Designing a minibinder against a RelE/ParE family toxin

The target is a RelE/ParE family toxin from a type II toxin-antitoxin system of Pseudomonadota, and the sequence used here may be just one domain of it.

Target sequence: MAISFRDPWLEEFYYSGARQRQIPIGVENTLRRKLQIVDASADEADLIEAPSNGFQWLDSELAGFCTIRVNRVYRLVFRMKDGQKTDLFFEEHRIRER

The starting binder, 94 residues long: QSKLEKIVKIQMKQFRFHVSFYLRKRDRKNKKSKKSKKKNRRIMELVDRFLPAQAKEMIEEVKKGELSSREDVIEKSKKIRKAILEEVEKLLNQ

A model of the two together, with the target as the first chain:
């Protein structure tokens, strides 16, 4: 399965492994692993199975997008249909406390 | 090119992850049996021999100019991934 990235610098990171300023030091390995999981997943069930992903469908201005956690500060956001992942981006979105 | 050769290596690592992810998913559905885990280890051993050989061949193709773009490398990688996944499925079905 292929990912369609919103940001060229994130695509370059994933396919070439080149360091990107947009990725905080210490987050790269986790981000790469989470991108690999998204790439390998066939559907949302594959993402839901691992609780650490924190899979959710989003609403409002991001209706039609879903998300998984990279860590407590960062997430990946993307559309998913028929196993295709599109408009994928990486952003800061701190977890709310329980 | 050096950049294309790096992309070949990354594509093979990502595919290795994909196979491992797939086998773990099947293992969970099979209740993580000892027999299933042993078979998965054997499959990964075969994959770990095949992928470096495939990477080496693709790198030679890059050096010869037979693979000259990022898109060429990714397309060839998809064909290799499809072929290897078919063999993995055969091994899983005994």
């Amino acid at each position: 399965m292929a990912i369609s990235f919103r940001d060229p610098w994130l695509e370059e990171f994933y396919y070439s492994g080149a360091r990107q300023r947009q990725i905080p030091i210490g987050v790269e390995n986790t981000l790469r692993r989470k991108l690999q999981i998204v790439d390998a997943s066939a559907d949302e069930a594959d993402l839901i199975e691992a609780p650490s992903n924190g899979f959710q469908w989003l609403d409002s201005e991001l209706a039609g997008f879903c998300t998984i956690r990279v860590n407590r500060v960062y997430r990946l956001v993307f559309r998913m249909k028929d196993g295709q992942k599109t408009d994928l981006f990486f952003e800061e979105h701190r977890i709310r406390e329980r | 090119q050096s950049k294309l050769e790096k992309i070949v290596k990354i594509q093979m690592k990502q595919f290795r992850f994909h196979v491992s992810f797939y086998l773990r998913k099947r293992d969970r559905k099979n209740k993580k049996s000892k027999k299933s885990k042993k078979k998965n280890r054997r499959i990964m051993e075969l994959v770990d021999r095949f992928l470096p050989a495939q990477a080496k061949e693709m790198i030679e193709e890059v050096k010869k100019g037979e693979l000259s773009s990022r898109e060429d490398v990714i397309e060839k990688s998809k064909k290799i991934r499809k072929a290897i996944l078919e063999e993995v499925e055969k091994l899983l079905n005994q």

The site is mostly helical. On the target, acidic E11 and E12 lead into Y14, Y15 and S16. Q36, I37 and A40 offer an uncharged patch, and D46 and E49 add more negative charge. The starting binder lays helix 1 across this surface, with R70 reaching in from helix 3.

Structures and the direction of each shift in binding are computed predictions, with no measurement to confirm them. Each step changes the best design so far, called the parent, and is compared with it.

Step 1. I7Q and R70N together are predicted to be damaging. In the parent, I7 on helix 1 grazes target Y15, while R70 forms a salt bridge with target E11. The variant cannot be placed reliably on the target, and neither change can be blamed alone. Both are dropped.

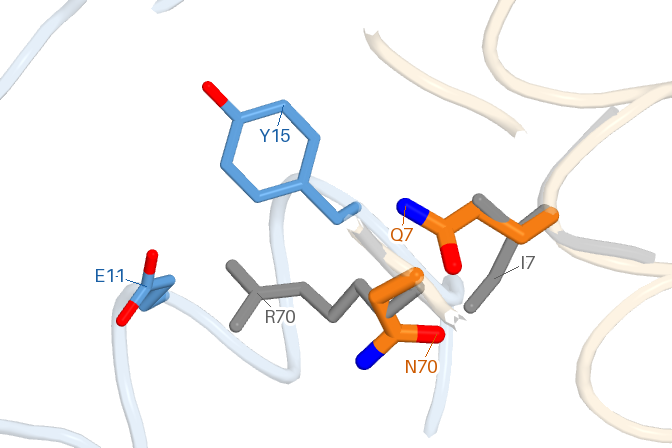
I7Q and R70N near target E11 and Y15, with old side chains gray, new ones orange and target residues blue. Throughout, dashed lines are the polar contacts of just the one model drawn; a bond that most other predictions lack is treated as absent in the text.

Step 2. F17I with F21S is strongly disfavored by the calculation. Both rings project from helix 1, F17 onto target Q36 and I37, and F21 onto target A40 and D46. Without them no dependable binding arrangement emerges, plausibly because smaller side chains bury less nonpolar surface. The parent stays.

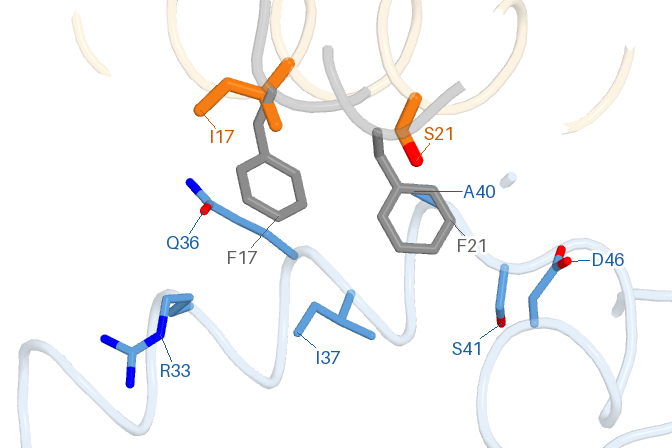
F17I and F21S with target Q36, I37, A40 and D46.

Step 3. Q14A, on helix 1, is predicted to be tolerated. Glutamine rests against target Y14 and hydrogen-bonds to its backbone, whereas alanine only brushes target Q36. A new salt bridge from binder R81 to target D39 may offset the loss. The change is not kept.

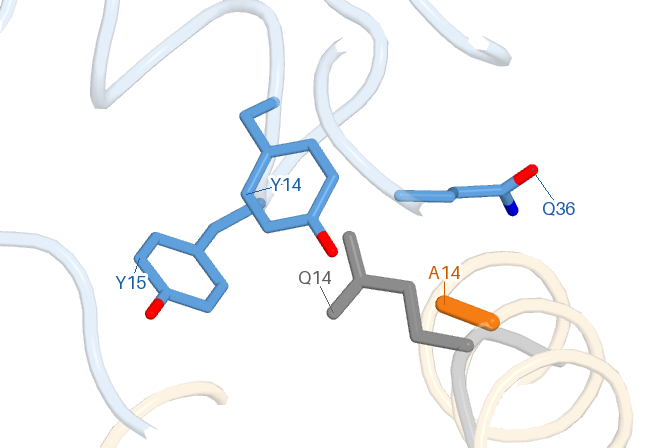
Q14A beside target Y14, Y15 and Q36.

Step 4. K3H makes little difference to the calculation and is set aside. Near the start of helix 1, lysine's salt bridge to target E12 gives way to a faint histidine contact with target S16. That bridge seems dispensable, though new ones elsewhere may compensate.

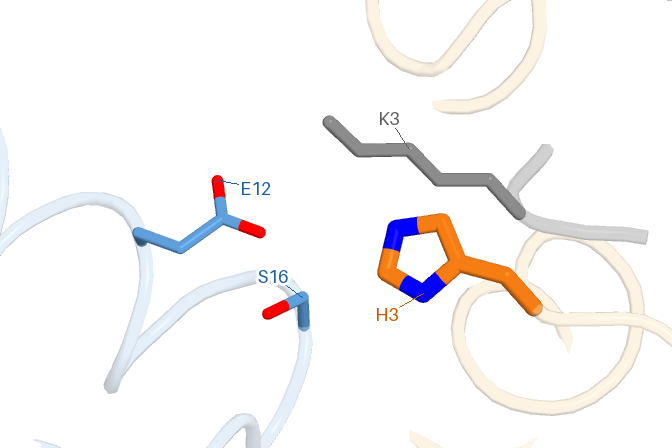
K3H with target E12 and S16.

Step 5. R70P is predicted to be tolerated. Proline gives up the salt bridge from helix 3 to target E11 and makes no lasting contact, while binder Q11 gains a hydrogen bond to the backbone of target Y15. The arginine appears nonessential, but with no net gain it stays.

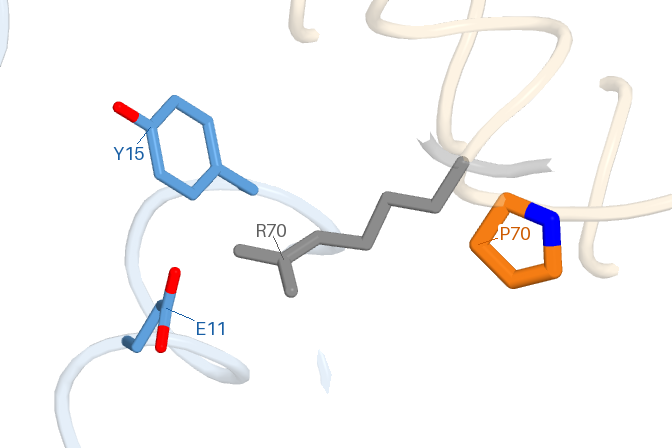
R70P near target E11 and Y15.

Step 6. R24W comes out neutral in the calculation. The arginine on helix 1 has no consistent partner, while tryptophan lies against target E49 and A50. Added contact does not always improve a design, and the parent is retained.

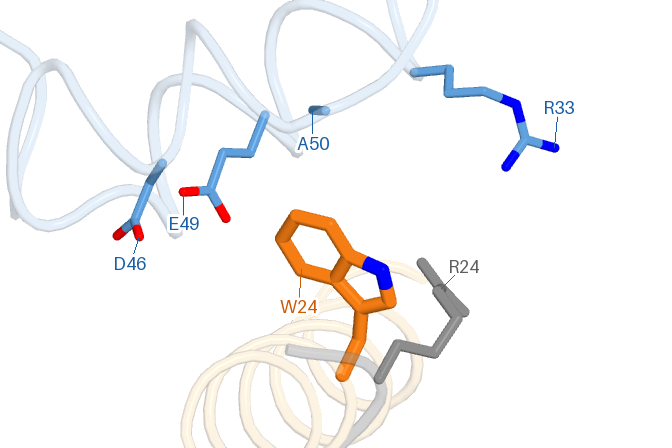
R24W with target R33, D46, E49 and A50.

Step 7. I10V is predicted to be tolerated. On helix 1, isoleucine touches target Y15 and S16, and valine, a carbon smaller, keeps only S16. The lost contact seems to matter little, and the change is not carried forward.

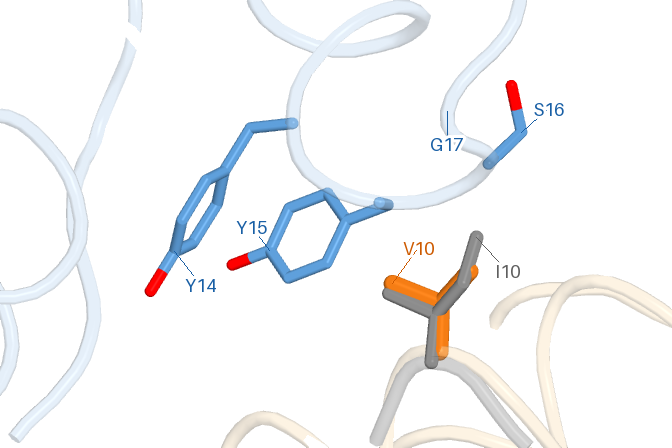
I10V beside target Y14, Y15, S16 and G17.

Step 8. K25R is favored by the calculation. Like lysine, arginine at this helix 1 position forms a salt bridge with target D46, but it also hydrogen-bonds to the backbone of target A40. Its broad guanidinium group can serve several acceptors at once, which may explain the gain. Binder R28 now pairs with D46 too. This design becomes the parent.

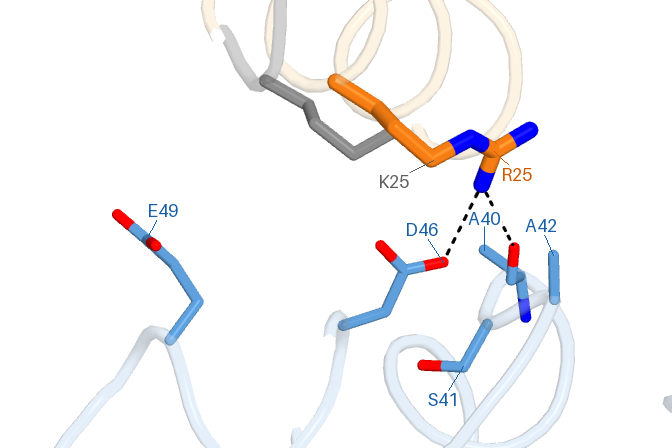
K25R with target A40, D46 and E49.

Step 9. F17G is predicted to be severely damaging. Glycine leaves nothing to cover target Q36 and I37, and the binder's placement becomes uncertain. Lost packing is a likely cause, and glycine's flexibility may also weaken helix 1. F17 stays.

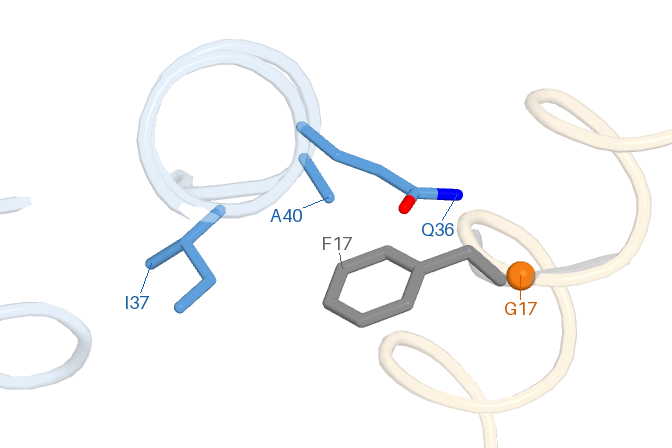
F17G facing target Q36, I37 and A40.

Step 10. Q11N is predicted to be advantageous and joins the parent. Glutamine only skims target Y15, whereas asparagine hydrogen-bonds to that residue's backbone. Both carry an amide, so the shorter side chain probably holds it at a better distance from helix 1.

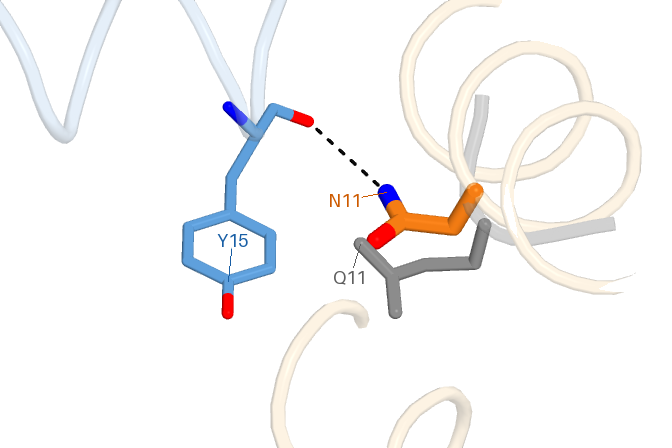
Q11N next to target Y15.

Step 11. Q14H is strongly favored by the calculation. In this parent, glutamine simply leans on target Y14 and Q36. Histidine keeps those contacts, reaches target R32, and hydrogen-bonds to Q36 and the Y14 backbone. Binder F17 also extends onto target A40. A rigid ring with polar nitrogens seems to combine packing and hydrogen bonding better than glutamine or alanine can here. H14 is kept.

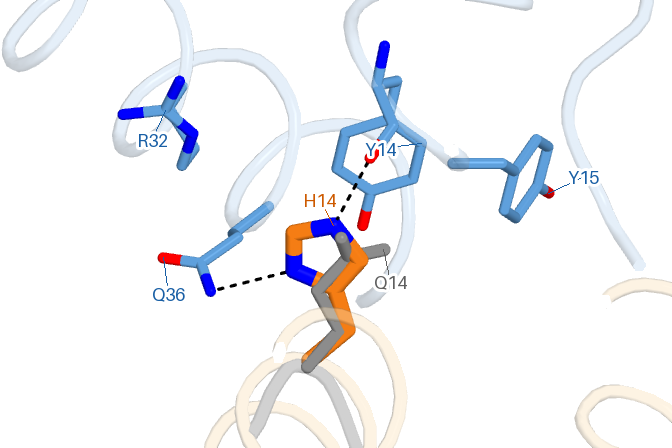
Q14H among target Y14, Y15, R32 and Q36.

Step 12. R42K is predicted to be tolerated. Neither side chain at this helix 2 position engages the target consistently, and the charge is preserved, so little effect would be expected. The parent is unchanged.

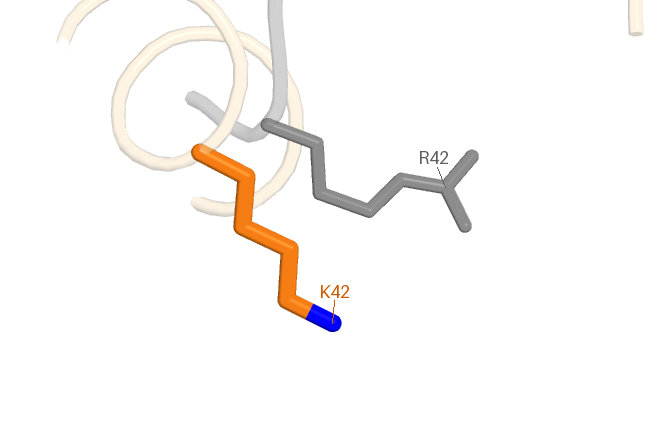
R42K, with no target residue near enough to draw.

Step 13. I10L and R28A together are predicted to be advantageous. Leucine settles against target S16, where isoleucine only grazes the stretch from Y14 to G17. Further along helix 1, alanine gives up arginine's salt bridges to target D46 and E49. Its neighbors fill in: binder K29 pairs with target D43 and D46, and binder R25 contacts target E49 while leaving target A42. The acidic patch may suit this less crowded set of positive charges, although this step cannot separate the changes. Both are carried forward.

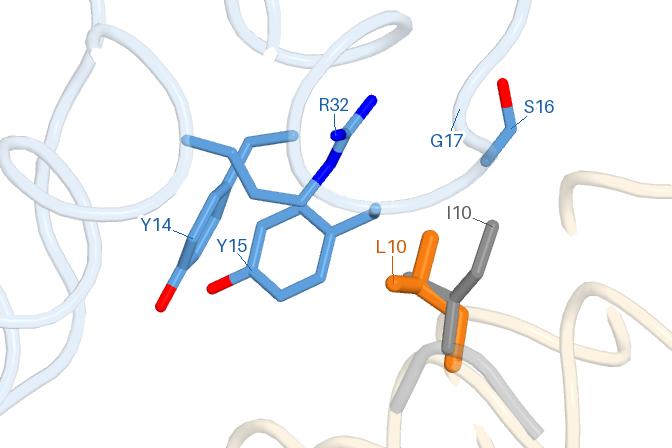
I10L near target Y14, Y15, S16 and G17.

Step 14. F17Y with K78F is disfavored by the calculation. Tyrosine preserves the ring's contacts with target Q36, I37 and A40. On helix 3, F78 still touches target Y15 and reaches target A2, but loses lysine's salt bridge to target E11, and binder R81 loses its hydrogen bond to Y15. The cost could come from those polar losses or from accommodating tyrosine's hydroxyl. Neither change is kept.

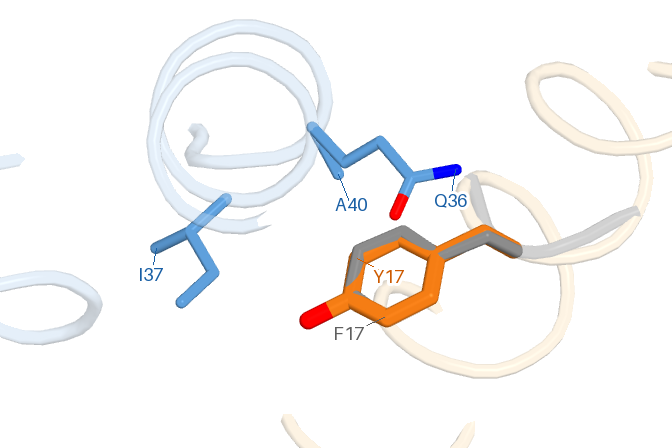
F17Y against target Q36, I37 and A40.

Step 15. F17I, on its own, is predicted to be highly damaging and is discarded. Phenylalanine spans target Q36, I37 and A40, but isoleucine scarcely reaches Q36. Being hydrophobic is apparently not enough, as a short, branched side chain lacks the ring's reach and flat face.

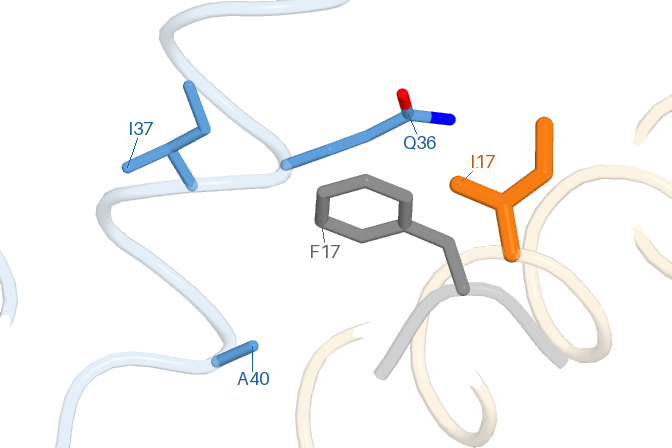
F17I with target Q36, I37 and A40.

Step 16. L10I is neutral in the calculation, so L10 remains. The reversal trades leucine's packing against target S16 for light contact along Y14 to G17, and binder R24 gains a salt bridge to target E49. This suggests that the gain in step 13 owes more to R28A than to I10L.

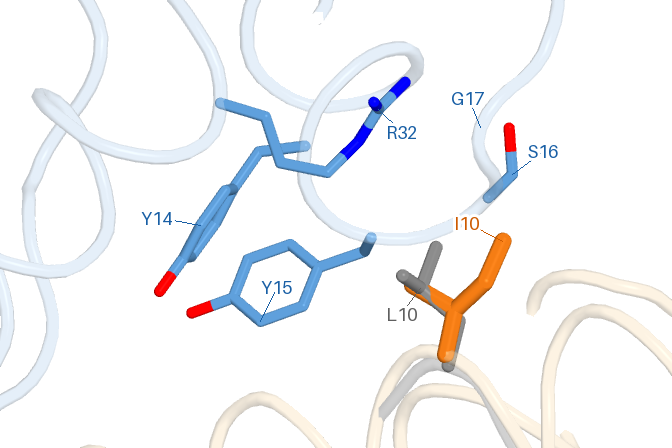
L10I beside target Y14, Y15, S16 and G17.

Step 17. F17H is predicted to be damaging. Histidine fails to hold phenylalanine's contacts with target Q36, I37 and A40. The disturbance spreads along helix 1, with binder H14 letting go of target Y14 and binder L10 leaving target S16. A smaller, polar ring probably suits this patch poorly, and the parent stands.

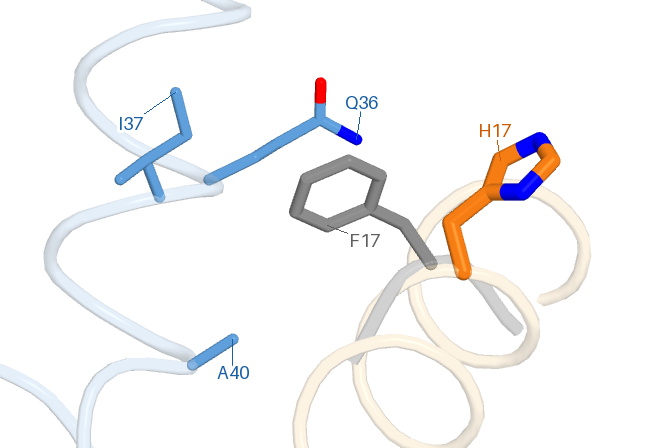
F17H near target Q36, I37 and A40.

The best design is the one from step 13, carrying I10L, Q11N, Q14H, K25R and R28A. The calculation favors it strongly over the start and predicts its interface with confidence.

Final sequence: QSKLEKIVKLNMKHFRFHVSFYLRRRDAKNKKSKKSKKKNRRIMELVDRFLPAQAKEMIEEVKKGELSSREDVIEKSKKIRKAILEEVEKLLNQ

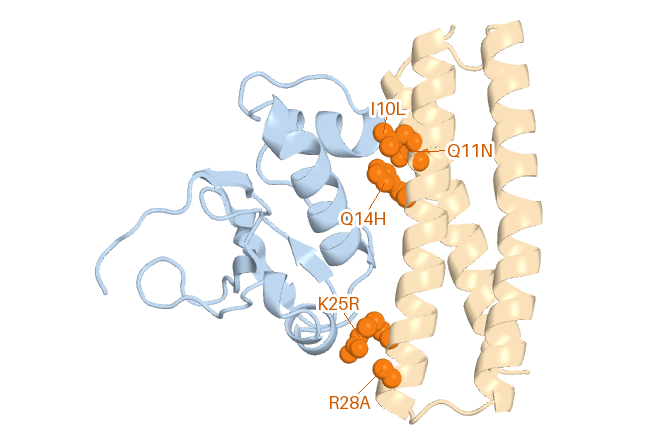
The final complex, with the target pale blue, the binder pale orange and side chains that differ from the start as orange spheres.

For this target, the predictions favor a helix with phenylalanine at binder position 17, covering target Q36, I37 and A40. Binder F21 packs alongside, though it is never changed alone. Toward the target's Y14 and Y15, they favor compact polar side chains that hydrogen-bond to the backbone, above all histidine at 14 and also asparagine at 11. Near target D43, D46 and E49, placement of positive charge appears to count for more than quantity, with binder R25 and K29 making the salt bridges and alanine at 28. Helix 3 adds modelled support, as I74, K78 and R81 gather around target Y15.

The predictions are largely indifferent to the individual changes tried at binder positions 3, 10, 24, 42 and 70. They argue against glycine, isoleucine or histidine at 17, and against the pairs I7Q with R70N, F17I with F21S, and F17Y with K78F.